User: The target is 5-hydroxyisourate hydrolase from Bacillaceae: MPALTTHILDLTHGQPAAGVAVEVFFFGSGAEKKKITQSVTNADGRVSEPLVSADEFKAGEYELLYHIGTYFGQKEMNSEGPPFLNRVSVRVSLSEAEAHYHIPLLISPWGYQVYRGS

The starting minibinder is: SNLEEARFNEPLVLKFLNSILANPDLEYIKGVLREILRKMVKRQIRQYKRVFLLIAADFYSEGEVKEVEEVIEGFLQ

Predicted structure:
């Protein structure tokens, strides 16, 4: 059963993005999503525990919601007005066939890139 | 300014990532990294070293990441 992990890199300051709030939602058979986990990235820009443990894993649709506007606001990048990118939503389909899922996110106030790591 | 430096360096980091996604061959990627680092001053290389290594760790073994680190350290001498 796969686990779900993430890490976040701050491209603007050349460092891991520590202290970023991450929420995870699961989409059941209905239209409503259910929040299943929340975490905050550590000094390495990682979550200390998997966002979804292998024991709790269910195949289906997930949303990872990253609060990057708050992060950059703490670095005074947003002092001139509201953040352009406040929250980044990554919606993924996860299956039981995979060994694990790792989702890196690279961020700046102007853009982001998300990919599946190994 | 720091903002202007960030706008210059971010595309270089993304080039590193996107090159790995297109062709993960380690010797090729070490070459790409050398070209990237030639465009950066030592202060910026030192600042971004951890980001480059964390990206590499998403794709390569511990030993391979060490080879990437050696390329970066060569520019910091």

Where do they meet?

Reply: Binder helices 1 and 3 lie across target strands and loops. Helix 1 covers target Leu11, Thr12, Trp110 and Gln113. Helix 3 hydrogen-bonds to the target backbone from Leu11 to His13 and reaches Leu9, Pro16, Tyr115 and Ser118. All structures and binding effects here are computed rather than measured, so they may be mistaken.

User: With that as the parent, what do R7Y and F59L do?

Reply: The modelled interaction gets weaker. Binder Tyr7 still rests on target Trp110, and Leu59 on target Tyr115. However, neighboring binder Asp58 loses its hydrogen bond and packing with Tyr115, which may outweigh its new salt bridge to target Arg46.

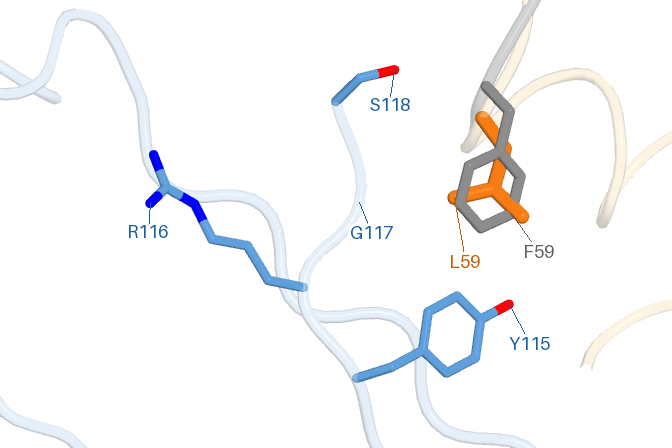
F59L beside target Tyr115, with the old side chain gray, the new one orange and target residues blue. Throughout, dashed lines are the polar contacts of just the one model drawn; the text goes by what most predictions agree on, which may be fewer bonds.

User: What about R7K, E10R, L21F and Q47N?

Reply: A large predicted loss. Binder positions 7 and 10 leave target Trp110, and hydrogen bonds to target Thr12, Ser108, His13 and Gln113 disappear. Binder Phe21 reaches target Tyr115, apparently too little compensation.

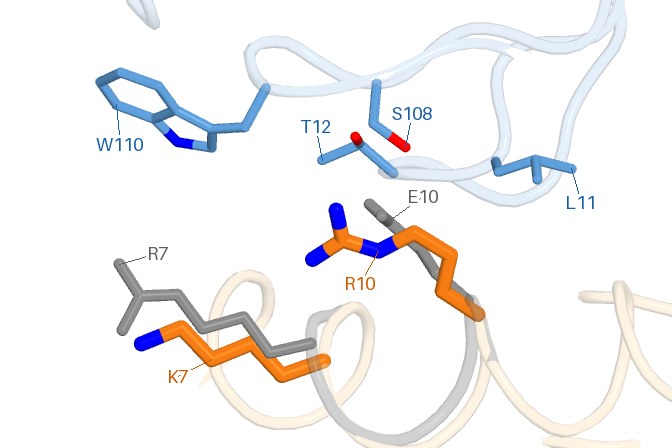
E10R and R7K near target Thr12, Ser108 and Trp110.

User: And A6S, E10L, L21V and L54K?

Reply: Predicted binding weakens. Binder Leu10 retains only the contact with target Leu11, and binder Ile55 leaves target Leu9. Binder Lys54 forms a salt bridge with target Asp44 but sits near target Arg46, where like charges may repel.

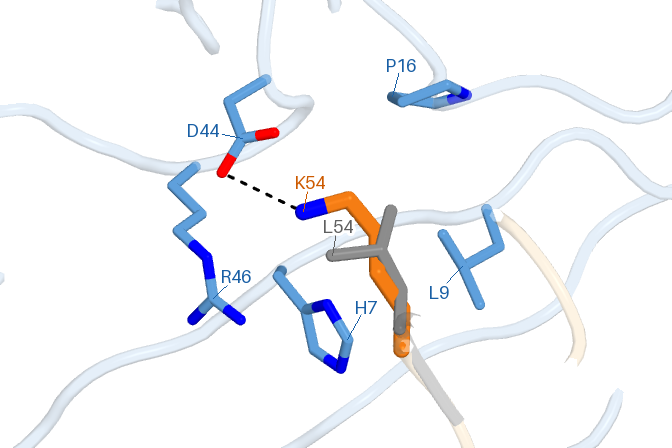
L54K near target Asp44 and Arg46.

User: How does a design with L3Y, A6E, N18R and S61D fare?

Reply: It shows a predicted loss. Helix 1 loosens its packing on target Trp110 and Thr12, and binder Arg18 lacks the asparagine's hydrogen bond to target Gln113. Binder loop position 61 has no lasting contact either way.

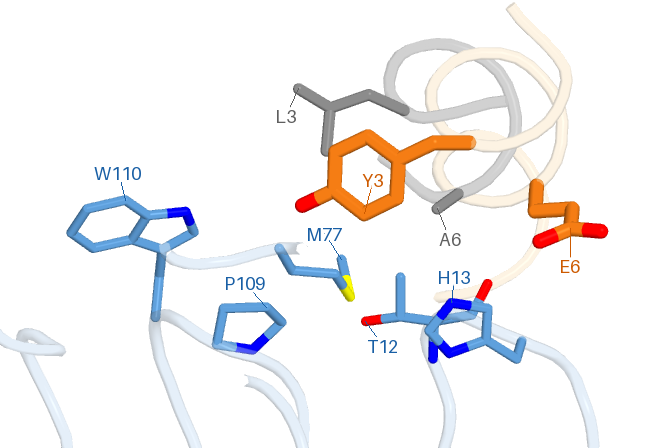
L3Y and A6E near target Thr12, His13 and Trp110.

User: What happens with E10R, L14D, L21M and I55V?

Reply: The modelled interaction gets much weaker. Binder Glu10's hydrogen bonds vanish, Asp14 gives up the leucine's packing on target Leu11, and binder Val55 only grazes target Leu9. Binder Met21 gains target Tyr115, but the charge changes around nonpolar Leu11 may cost more.

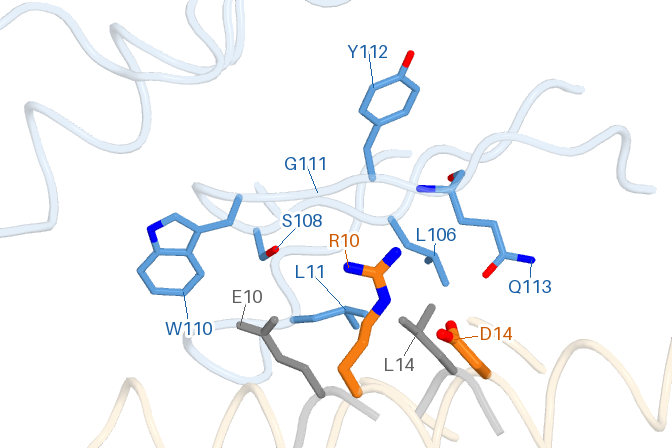
E10R and L14D around target Leu11, Tyr112 and Gln113.

User: What of L3Q, L14A, L17F and D58P?

Reply: The predicted loss is large, with no reliable placement of the binder. The parent's Asp58 hydrogen-bonds to target His7, Tyr115 and Ser118. Proline lacks both its carboxylate and its backbone NH and could distort helix 3, though the other edits may contribute.

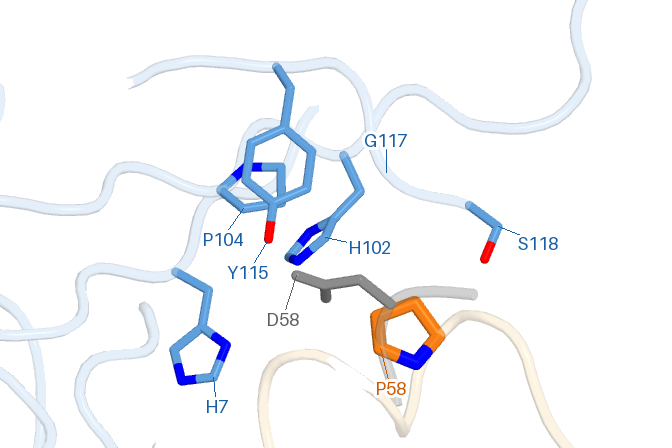
D58P near target His7, Tyr115 and Ser118.

User: Suppose the edits are E10N, L14H, Y48D and D58I?

Reply: Expected binding falls sharply. The new arrangement is uncertain, but the edits remove binder Glu10, Tyr48 and Asp58, which all hydrogen-bond to the target in the parent, so both helices may lose their footing.

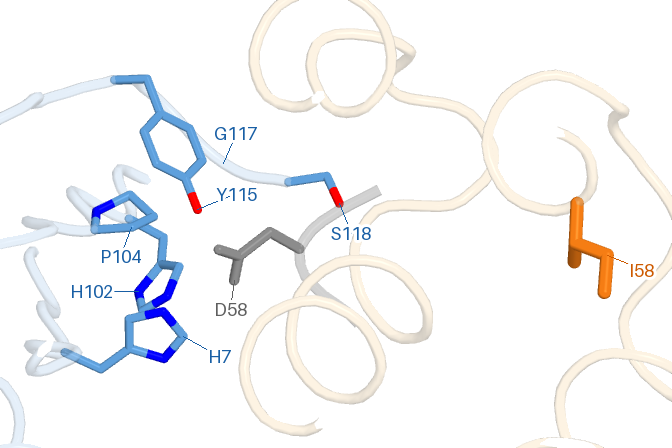
D58I laid onto the parent's pose, near target His7 and Tyr115.

User: And L3V, E10V, Y48H and D58I?

Reply: Again a large predicted loss, without a trustworthy complex to inspect. Binder His48 may not reach the target backbone as tyrosine does, and isoleucine cannot reproduce binder Asp58's side-chain hydrogen bonds.

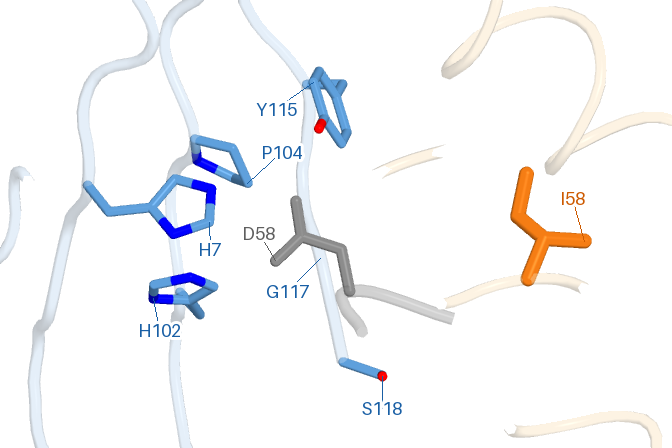
D58I overlaid on the parent's pose, beside target Pro104, Tyr115 and Ser118.

User: What do R7N, E10I, L17D and N18F give?

Reply: A far weaker modelled interaction, with the binder's position unresolved. The parent's Leu17 lies against target Gln113 and Tyr115, where burying a charge could be costly, but that edit is not isolated.

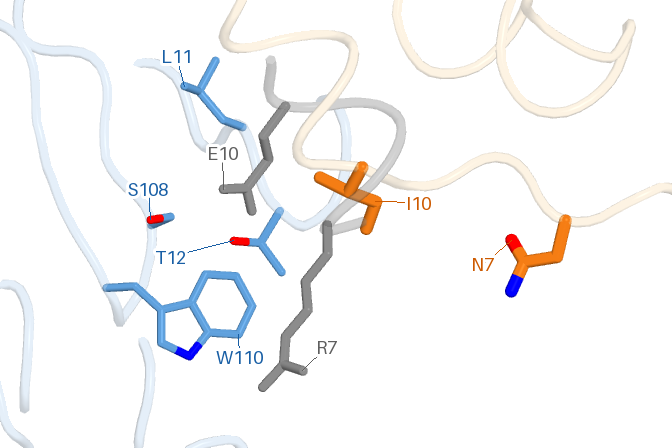
E10I and R7N laid onto the parent's pose, near target Thr12 and Trp110.

User: How about E10V and V41T?

Reply: The modelled interaction gets stronger, and this design becomes the parent. Binder Val10 keeps target Leu11 while giving up Glu10's contacts with target Thr12, Ser108 and Trp110. Perhaps glutamate's hydrogen bonds do not repay the cost of shedding water. Binder loop position 41 has no stable contact before or after, but neither edit can take sole credit.

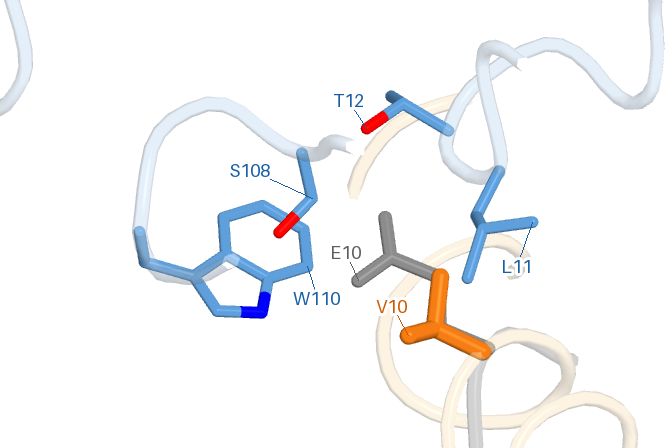
E10V near target Leu11, Thr12 and Ser108.

User: What does L3I do to this parent?

Reply: Predicted binding is essentially unchanged. Binder position 3 trades target Trp110 for Met77, one nonpolar partner for another. The parent keeps Leu3.

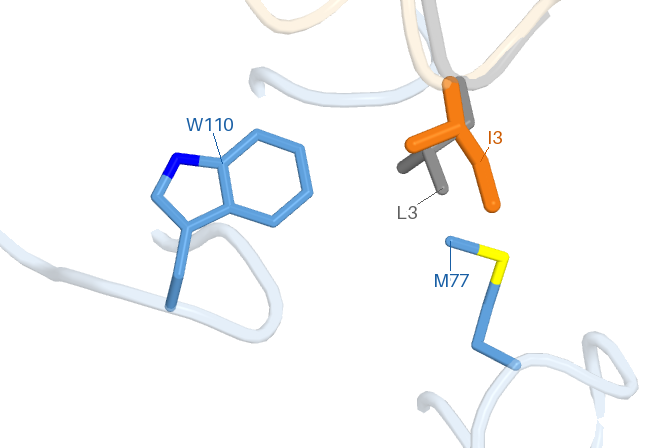
L3I with target Met77 and Trp110.

User: And Y48W?

Reply: That brings a large predicted loss. Binder Tyr48 hydrogen-bonds to the backbone of target Leu11 and Thr12, whereas tryptophan only packs against target Leu11 and Gly14. Binder Val13, Gln47 and Val51 also lose contacts, suggesting that a bulkier ring without the hydroxyl fits this loop poorly.

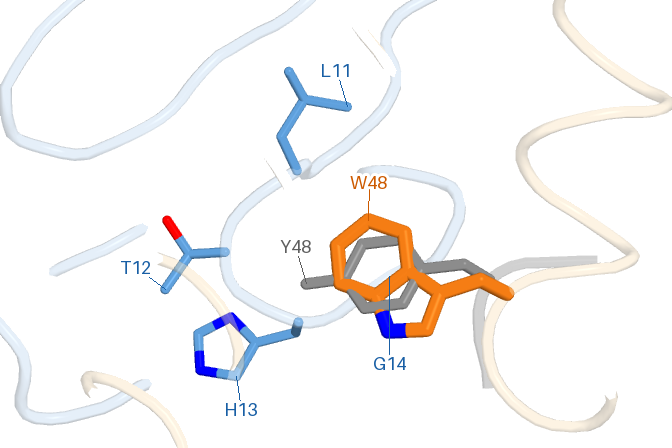
Y48W beside target Leu11 through Gly14.

User: What follows from N18Q, L21I, R50E and V51T?

Reply: The modelled interaction holds about steady, and the parent stays. The binder loses its salt bridge to target Asp44 and hydrogen bonds to target Gln113 and His102. Binder Thr51 adds a hydrogen bond to the backbone of target Gly14, which may compensate.

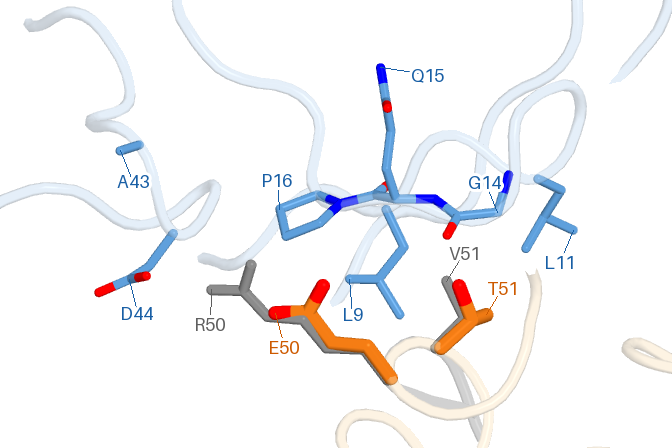
V51T and R50E near target Gly14, Pro16 and Asp44.

User: What about F59Y?

Reply: Predicted binding becomes much weaker. Either ring sits against target Tyr115, but binder Asp58 loses target Pro104 and His102. The added hydroxyl may disturb this end of helix 3, though the contacts hardly explain so large a drop.

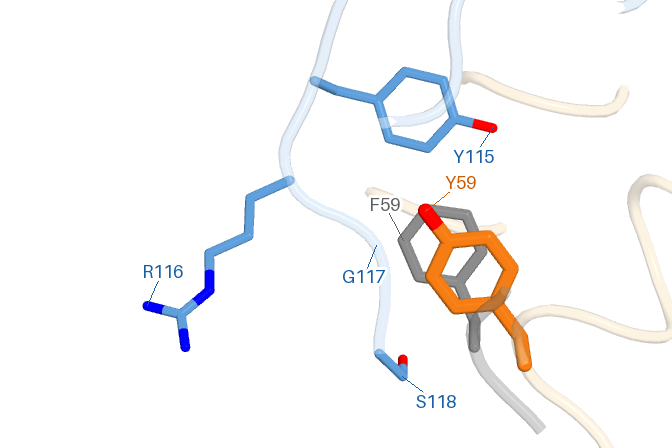
F59Y beside target Tyr115 through Ser118.

User: And L54D?

Reply: A large predicted gain makes this design the parent. Binder Leu54 touches target His7, Leu9 and Pro16, while Asp54 keeps only Leu9, and binder Asp58 loses its bond to target His102. The contacts therefore don't explain the gain. A negative charge may suit nearby target Arg46, consistent with the loss in the design carrying Lys54, but no salt bridge appears.

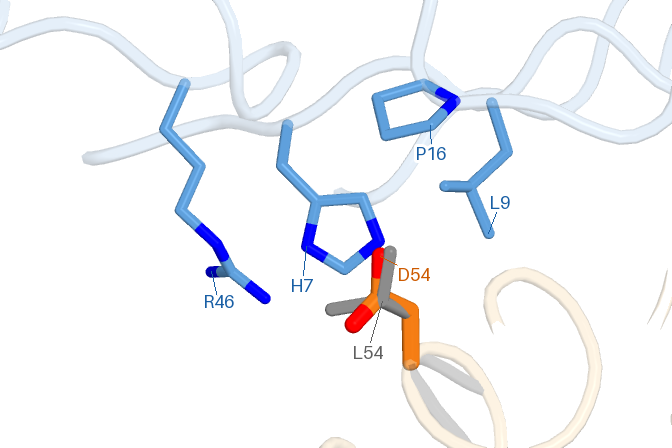
L54D among target His7, Leu9, Pro16 and Arg46.

User: How do N9M, P11A, L14N and I55V fare?

Reply: The modelled interaction strengthens, and these edits carry forward. Binder position 14 exchanges packing on target Leu11 for a hydrogen bond to target Gln113, a plausible pairing of amides. Binder Val55 eases away from target Leu9 and Leu106, while binder positions 9 and 11 still lack lasting contacts. The new bond may help, but its share is unknown.

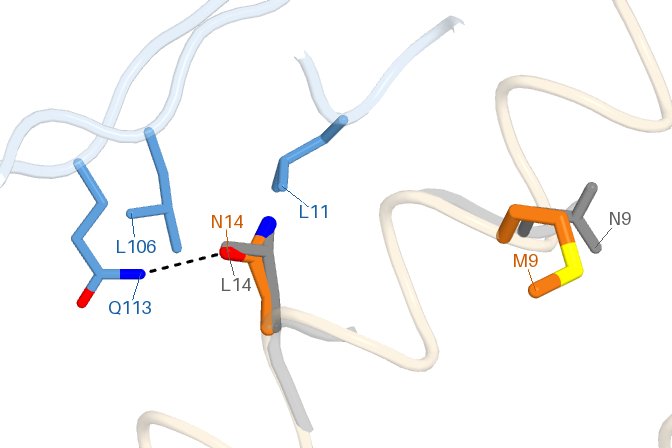
L14N and N9M, with target Leu11, Leu106 and Gln113.

User: Which design is best overall?

Reply: The one carrying N9M, E10V, P11A, L14N, V41T, L54D and I55V. It has a confidently modelled interface and a large predicted gain over the start.

Its sequence is: SNLEEARFMVALVNKFLNSILANPDLEYIKGVLREILRKMTKRQIRQYKRVFLDVAADFYSEGEVKEVEEVIEGFLQ

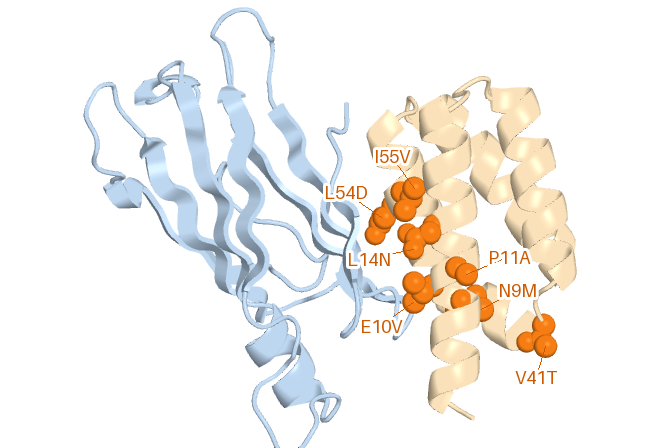
The final complex, with the target pale blue, the binder pale orange and side chains that differ from the start as orange spheres.

User: What does this target want from a binder?

Reply: On binder helix 3, the predictions favor Tyr48 bonding to the target's loop backbone, a small acidic residue at 54, and Phe59 against target Tyr115. Single edits support these choices. Binder Asp58, bonding to target Tyr115 and Ser118, also looks worth keeping, although it is only replaced alongside other residues.

On helix 1, they favor nonpolar Val10 and Val13 against target Leu11, binder Leu17 against target Tyr115, and possibly an amide at 14 for target Gln113.

They disfavor tryptophan at binder position 48 and tyrosine at 59, however conservative those edits look. Grouped edits suggest, less firmly, avoiding positive charge at 10 or 54, aspartate at 14 or 17, and proline or isoleucine at 58.